# Mutating a minibinder against an Acholeplasmataceae DUF6273 protein

The target was a DUF6273 domain-containing protein from Acholeplasmataceae, and the sequence used may be a single domain of it. Its binding site consisted mostly of loops bearing aromatic, basic and neutral polar side chains.

Target sequence: MKIGDLLLFGKYQFRVLEIDSNRALIITDEIIEKRPYHNTYESVTWETCDLRKYLNHEFYYTFTQEEQGRIIPVTNKNLNNPWYHTNGGNDTYDFIFLLDIFDVVCKYFGDSSKHLIRKSEKEKYWFAKRDENNINRLATYKGNNFWWWIRTPGRIPNTAVYIHGNPIGRVGINGNNVFFRTYTENRQGGIRPALWIKLD

The binder was a helical miniprotein of 81 residues that met the site mainly through its second and third helices.

Starting binder: GLTPAQRRESAAAYRRLKAQLESLARRARTGSPAQLRRIEAAIFGVQRQGNAQANDADLQKFPLVFDDAFDVVDEQTDRLR

Predicted complex (target, then binder):
Amino acid sequence: MKIGDLLLFGKYQFRVLEIDSNRALIITDEIIEKRPYHNTYESVTWETCDLRKYLNHEFYYTFTQEEQGRIIPVTNKNLNNPWYHTNGGNDTYDFIFLLDIFDVVCKYFGDSSKHLIRKSEKEKYWFAKRDENNINRLATYKGNNFWWWIRTPGRIPNTAVYIHGNPIGRVGINGNNVFFRTYTENRQGGIRPALWIKLD
Amino acid sequence: GLTPAQRRESAAAYRRLKAQLESLARRARTGSPAQLRRIEAAIFGVQRQGNAQANDADLQKFPLVFDDAFDVVDEQTDRLR
């Protein structure tokens, strides 16, 4: 097993993001579902949002008991929005979670932590740059590019940060509304669950 | 799938919301601190309306348009510091 490998776990294909001696961090290779971040338009954090509840209950219990035994729960720190300081909230104990802004910028997608520092003249280039890093953030739902949630709060606490689906995987640091009603169906953001699994 | 009429409605909604955001961004380029606060609130209002009216194909574009408008607000905010 190496970083970037694809593997089947449960009913989904995952990509390996990180390996330490006895565990691996995996994320679904594509968007597996579209859901709202929360079920009402209100201030939330990752701790209090309905998407976290769904991932750690209904979604978690779609794995077999043997698969659940391989999932390693972790304490996640929930960072503030690095530009606008919107409160990330309390640490959470998660079996299944979303990546945060540090993960999608610095840790797994090749950009440096100085992209999280808001400059006096905003570098539009790094957000809009058609480069390998922004392209690697792109994700698909049923073969089509689509945007996807991360667990970092947006510009205000009624929003959550997301990754653009078109034309590149730009970080949507202002956030998108945690909830809105569509006229035909719930067509909120894509989800790409992440989890730690035991290695033998 | 959406009907042809629903697709036309979504495309028209996208064009209207995009034009609103472009107007807000133009005003933000020379906005005072008070005007920028009002413009920011208005951008979030358009964002909520767009999310309610767009189909899947047009919804992919709305986050980009909203982020571009906020970029202009931030550029002017930085100039006023």

All structures and binding outcomes here were predicted from modelled complexes, and none was measured. Each mutant was made from the best binder so far, called the working design, and compared with it.

## 1. Phe70Met

In the model, Phe70Met made the binder no more or less sticky toward the target. The binder's Phe70, in helix 3, lay against target Arg155 and Asn174, and methionine did the same, while binder Phe66 also reached Asn174. A flexible hydrophobic chain apparently covered this patch about as well as a ring. The starting binder remained the working design.

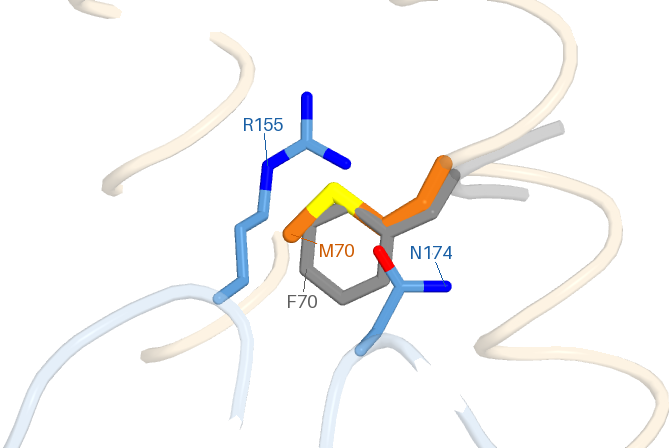
Phe70Met, with the old side chain in gray, the new one in orange, and target Arg155 and Asn174 in blue. The close-ups each come from a single predicted structure, whose polar contacts are dashed; a bond that most other predictions lack is treated as absent in the text.

## 2. Asp67Ser

The binder with Asp67Ser was expected to bind far less avidly than the working design. From helix 3, binder Asp67 had hydrogen-bonded to target His164 and Asn174 and rested against target Arg170. With serine, the binder could not be placed reliably, so there were no new contacts to inspect. Serine is shorter and uncharged, and probably could not replace a carboxylate among these hydrogen-bond donors. Aspartate stayed.

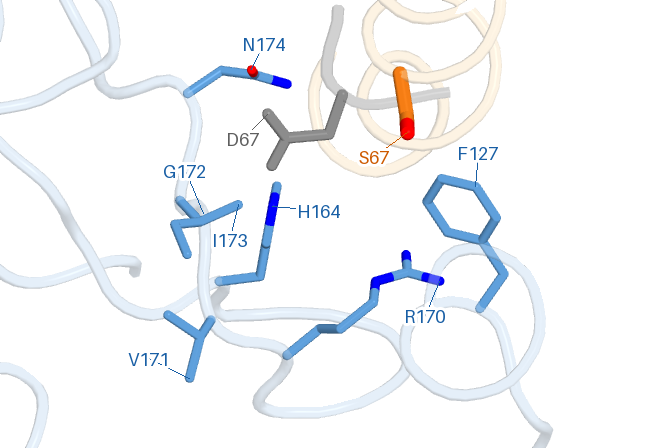
Asp67Ser with nearby target residues, including His164, Arg170 and Asn174.

## 3. Asp56Trp + Asp74Trp + Arg81Phe

The computed binding call for Asp56Trp + Asp74Trp + Arg81Phe was a large loss. In binder helix 3, Asp56 had formed salt bridges with target Lys34 and Arg187, while Asp74 had paired with target Arg118 and Arg155 and hydrogen-bonded to target Tyr84. The binder's terminal Arg81 had sat near the like-charged Arg118.

The mutant gave no trustworthy complex and was dropped. Replacing acids with bulky aromatics opposite basic residues was a plausible cause, although no single mutation could be blamed.

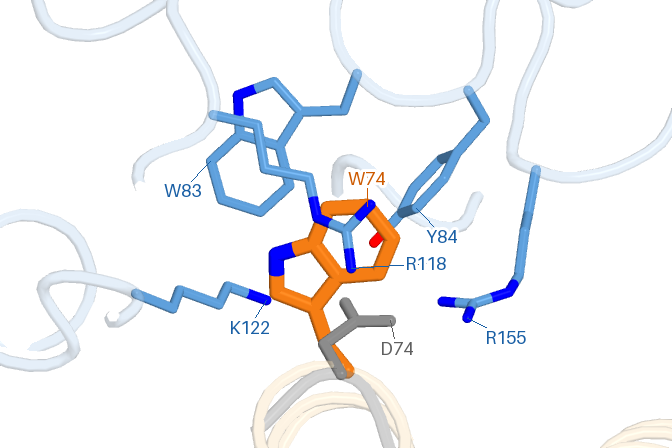
Asp74Trp, overlaid on the earlier design's pose, with target Trp83, Tyr84, Arg118, Lys122 and Arg155.

## 4. Asn51Gln

For Asn51Gln, predicted binding came out roughly at parity with the working design. Binder Asn51, in helix 2, had touched target Phe180. The longer glutamine kept that contact and hydrogen-bonded to target Asn177, and binder Leu64 came against target Arg170. The added hydrogen bond brought no clear benefit, perhaps because it merely replaced bonds to water. The mutation was not kept.

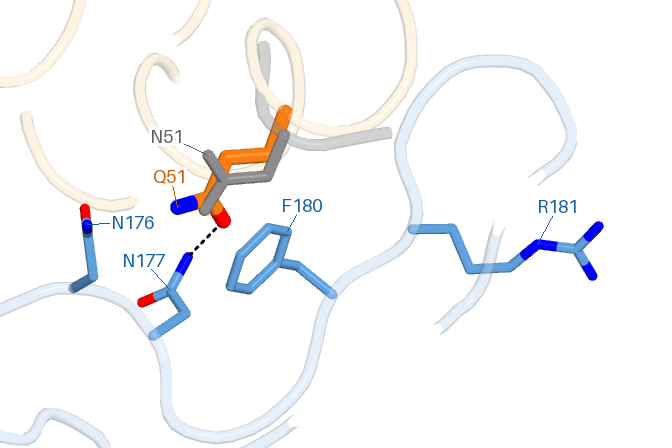
Asn51Gln beside target Asn176, Asn177, Phe180 and Arg181.

## 5. Ala54Leu

Ala54Leu was predicted to make a better binder than the working design. Binder Ala54, in the loop between helices 2 and 3, had only grazed target Tyr183, and leucine made no consistent target contact.

The changes appeared elsewhere. Binder Asn51 gained a hydrogen bond to target Asn177, binder Phe66 met target Tyr162, and the backbone of binder Asp74 bonded to target Arg118. Binder Asp56 no longer sat near the like-charged target Glu185, while binder Leu2 and Gln6 lost touch with target Thr184 and Tyr183, respectively. Leucine may have altered how the loop seated the helices, but its own contacts did not explain the gain. Ala54Leu entered the working design.

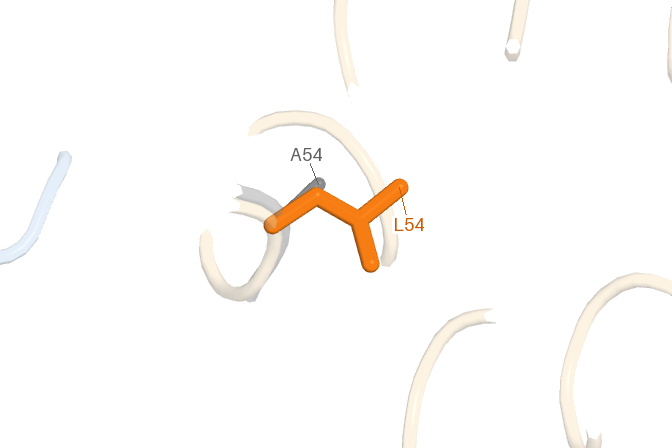
Ala54Leu, with no target residue close enough to be drawn.

## 6. Gly31Ala + Glu40Thr + Phe70Met

Modelled affinity was about maintained after Gly31Ala + Glu40Thr + Phe70Met. Binder position 31, in a loop, had no lasting target contact before or after. In helix 2, threonine gave up the salt bridge from binder Glu40 to target Arg155 and only brushed that arginine. Binder Met70 again covered target Arg155 and Asn174, and the binder backbone at positions 51 and 54 gained hydrogen bonds to target Arg187. The salt bridge was therefore perhaps dispensable, or else compensated for. None of these mutations was carried forward.

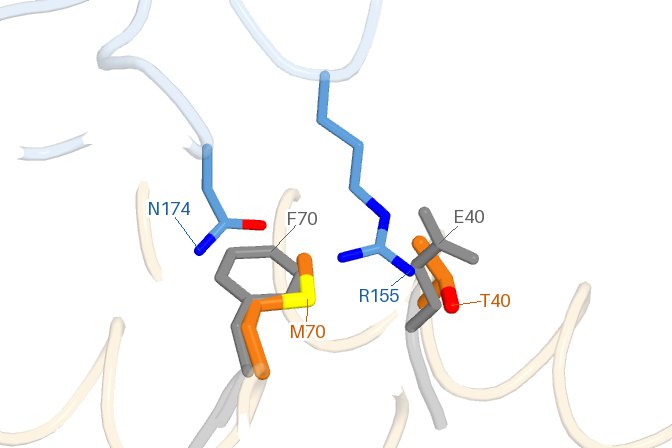
Phe70Met and Glu40Thr with target Arg155 and Asn174.

## 7. Asp56Glu + Leu59Phe + Leu64Ile

In the prediction, Asp56Glu + Leu59Phe + Leu64Ile rendered the binder stickier. All three positions lay in helix 3. Binder Glu56 preserved the salt bridge to target Lys34 and, with its longer chain, also leaned on target Phe146. Binder Leu59 had scarcely reached target Phe146 and Trp147, whereas phenylalanine settled against target Trp147 and Arg187. At binder position 64, the contact moved from target His164 to Pro167.

The binder backbone at positions 51 and 54 also bonded to target Arg187, although binder Arg48 lost a hydrogen bond to target Tyr41. Fuller coverage of the target's aromatic patch was a reasonable explanation, but the credit belonged to the set. All three joined the working design.

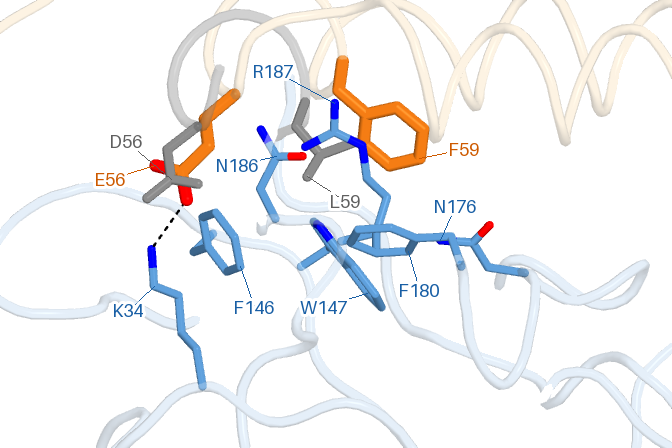
Asp56Glu and Leu59Phe with target residues including Lys34, Phe146, Trp147 and Arg187.

## 8. Gln47Tyr

With Gln47Tyr, the binder was expected to bind much less avidly than the working design. Binder Gln47, in helix 2, had hydrogen-bonded to target Asn176 and to the backbone of target Gly175. Tyrosine still bonded to Asn176 but lost the backbone interaction. Binder Asn51 also lost its own bond to Asn176, and binder Pro63 came away from target His164. The large ring probably fitted poorly against this loop and disturbed the surrounding polar network. Glutamine was retained.

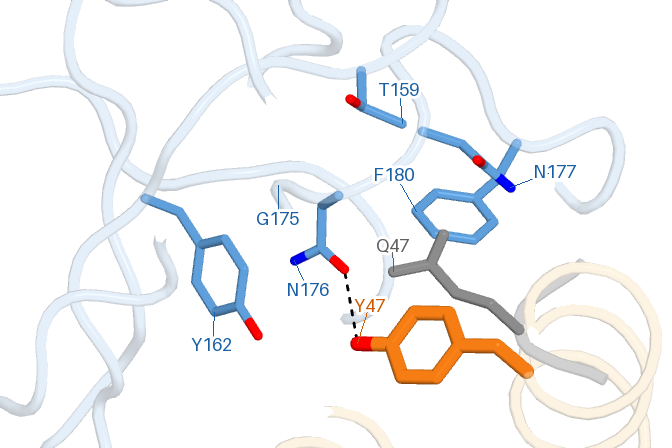
Gln47Tyr with target residues including Gly175, Asn176 and Asn177.

## 9. Asp78Ala

The predicted binding call for Asp78Ala was essentially no change. Binder Asp78, near the end of helix 3, had formed a salt bridge with target Arg118, while alanine made only glancing contact with target Lys122. Ion pairs at the rim of an interface are often screened by water, which may be why this one mattered little. The working design kept its aspartate.

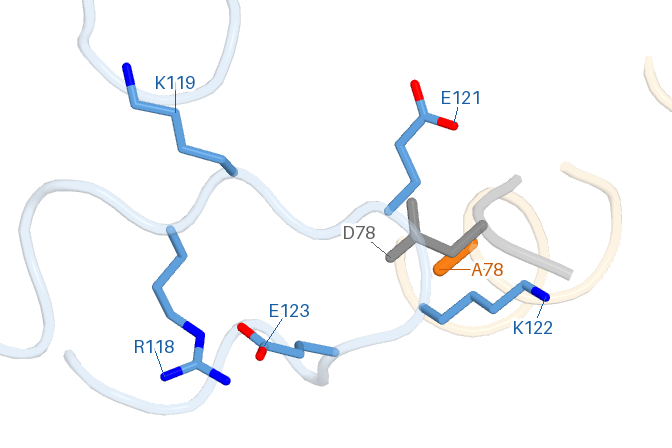
Asp78Ala near target Arg118, Lys119, Glu121, Lys122 and Glu123.

## 10. Pro63Met

For Pro63Met, computed binding showed a gain over the working design. Binder Pro63, within helix 3, had rested on target Tyr162 and His164. Methionine kept Tyr162 and traded His164 for target Trp147. Nearby, binder Gln60 gained a hydrogen bond to the Trp147 backbone and binder Asp67 gained one to Tyr162, while binder Ile64 left target Pro167.

Methionine's pliable, sulfur-containing chain suits aromatic surfaces, and removing a proline restores a backbone NH to a helix. Either effect could have contributed. Pro63Met was carried forward.

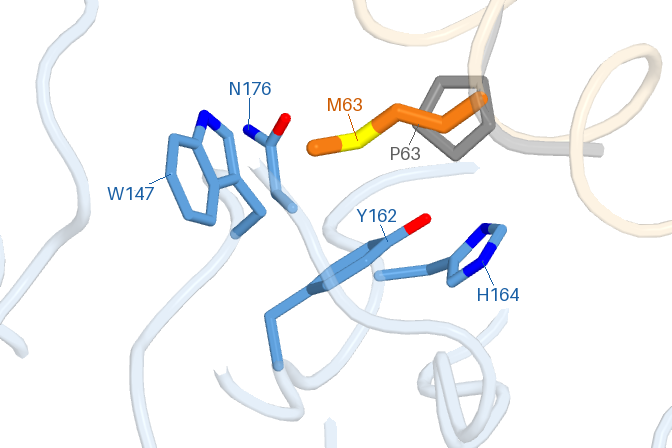
Pro63Met with target Trp147, Tyr162, His164 and Asn176.

## 11. Phe70Met

Against the updated working design, Phe70Met was predicted to leave binding about unchanged. Methionine once more took over the ring's contacts with target Arg155 and Asn174. Among the shifts elsewhere, binder Arg48 regained its hydrogen bond to target Tyr41, and binder Glu56 lost its salt bridge to target Lys34. The tolerance seen in the first mutant thus held in a new background. Phenylalanine stayed.

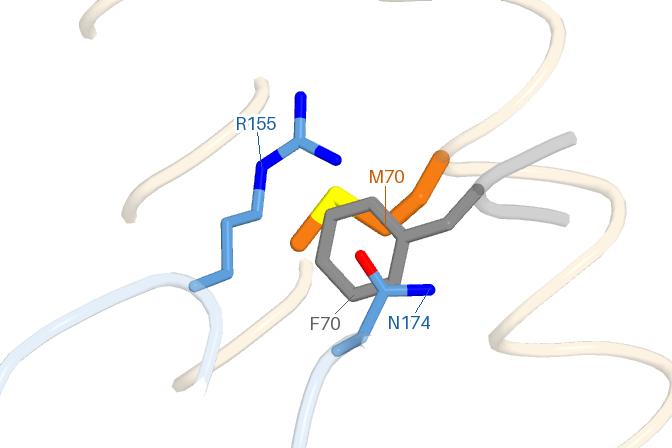
Phe70Met beside target Arg155 and Asn174.

## 12. Phe44Leu

Computed affinity held roughly steady following Phe44Leu. Binder Phe44, in helix 2, had spanned target Arg155, Ile156 and Thr159, whereas the smaller leucine reached only Ile156. Meanwhile, binder Glu40 settled against Arg155 and binder Gln60 against target Trp147. The hydrophobic contact with Ile156 may have sufficed, or these adjustments may have made up the difference. The mutation was not adopted.

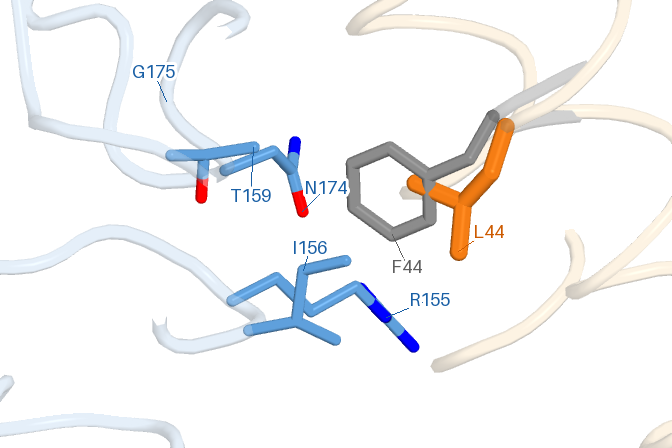
Phe44Leu with target residues including Arg155, Ile156 and Thr159.

## 13. Arg48Val

Arg48Val left the modelled binder about as sticky as before. Binder Arg48, in helix 2, had lain against target Tyr41, while the short valine only skimmed target Asn177. Binder Phe59 also lost contact with target Trp147, and binder Gln60 lost its bond to the backbone of target Asn145. The contacts did not explain why these losses cost so little. The working design was unchanged.

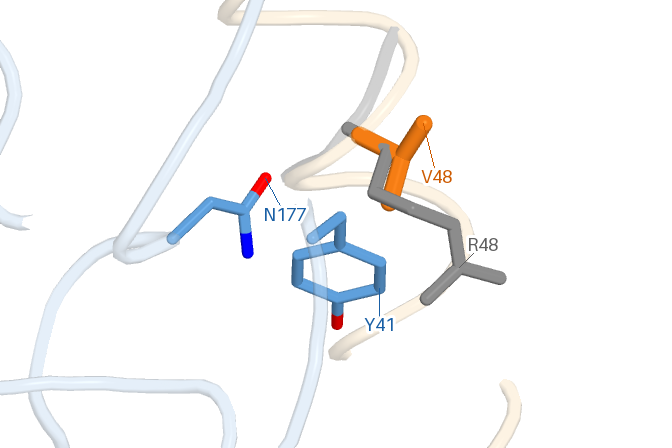
Arg48Val with target Tyr41 and Asn177.

## 14. Gln47Arg + Asn51Gln + Phe70Met

The binder with Gln47Arg + Asn51Gln + Phe70Met was expected to bind far less avidly than the working design. Binder Arg47 kept the bond to the backbone of target Gly175, and binder Gln51 kept its contacts with target Phe180 and Arg187. However, both switched hydrogen-bond partners from target Asn176 to Asn177. Binder Met70 made its usual contacts, and the salt bridge from binder Glu56 moved from target Lys34 to Arg187.

Asn51Gln and Phe70Met had each been tolerated alone, which cast suspicion on Gln47Arg, though Asn51Gln had been tested in an earlier background. As with Gln47Tyr, a larger residue at binder position 47 coincided with position 51 losing target Asn176, suggesting that this network needed a close fit. The set was discarded.

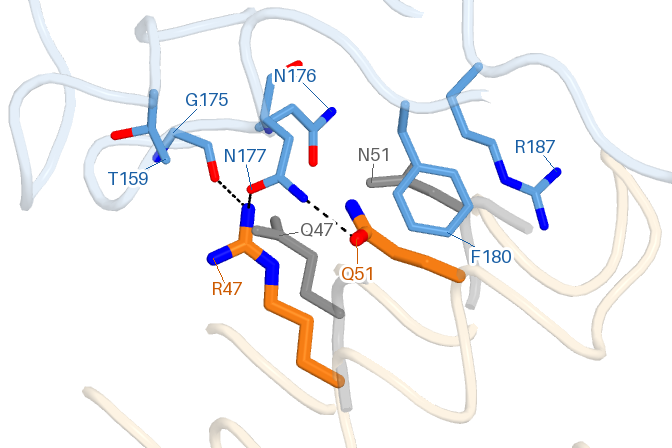
Asn51Gln and Gln47Arg with target residues including Gly175, Asn176, Asn177 and Phe180.

## 15. Asn51Lys + Asn55His + Asp67Tyr

The computed call for Asn51Lys + Asn55His + Asp67Tyr was a large loss of binding. Binder Asn51 had engaged target Asn176, Phe180 and Arg187, while the binder's loop residue Asn55 had hardly touched target Glu185 and Arg187. Binder Asp67 had hydrogen-bonded to target Tyr162, His164 and Asn174.

No dependable bound arrangement emerged. Given the Asp67Ser result, losing the carboxylate was a likely contributor, but the mutations were not separated. None was kept.

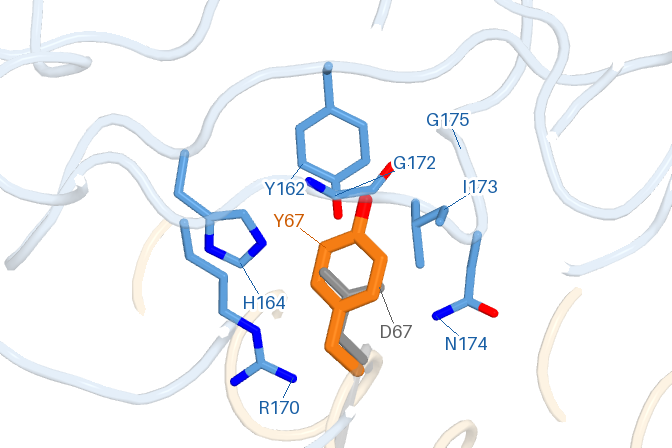
Asp67Tyr, overlaid on the earlier design's pose, with target residues including Tyr162, His164, Arg170 and Asn174.

## The final design and what the target wants

The best design carried Ala54Leu + Asp56Glu + Leu59Phe + Pro63Met + Leu64Ile. It was predicted to bind far better than the starting binder, and its interface was modelled with confidence.

Final binder: GLTPAQRRESAAAYRRLKAQLESLARRARTGSPAQLRRIEAAIFGVQRQGNAQLNEADFQKFMIVFDDAFDVVDEQTDRLR

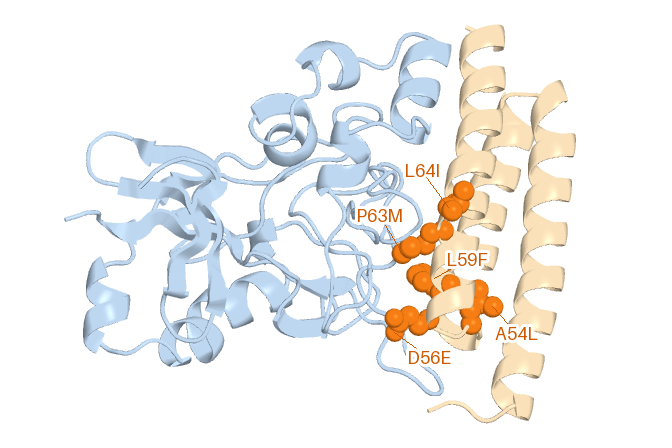
The whole final complex, with the target in pale blue, the binder in pale orange, and side chains that differ from the start as orange spheres.

The predictions favored a closely fitted polar center. That meant aspartate at binder position 67, facing target Tyr162, His164 and Asn174, and glutamine at binder position 47, facing target Gly175 and Asn176, with binder Asn51 alongside. Next to this center, they favored hydrophobic coverage of the target's Phe146, Trp147 and Tyr162. Methionine at binder position 63 helped alone, while binder Glu56, Phe59 and Ile64 were tested only as a group. Leucine at binder position 54 also helped, apparently indirectly.

Acids on the binder complemented the target's basic residues: Glu56 met target Lys34, Asp68 and Asp71 met target Arg170, Asp74 met target Arg155, and Glu75 met target Lys124. Their individual worth was not established. There was latitude elsewhere on the binder, since leucine at 44, valine at 48, methionine at 70 and alanine at 78 each left predicted binding about the same.

The predictions disfavored replacing binder Asp67 or enlarging binder Gln47, as well as the combination that put bulky aromatics at binder positions 56, 74 and 81.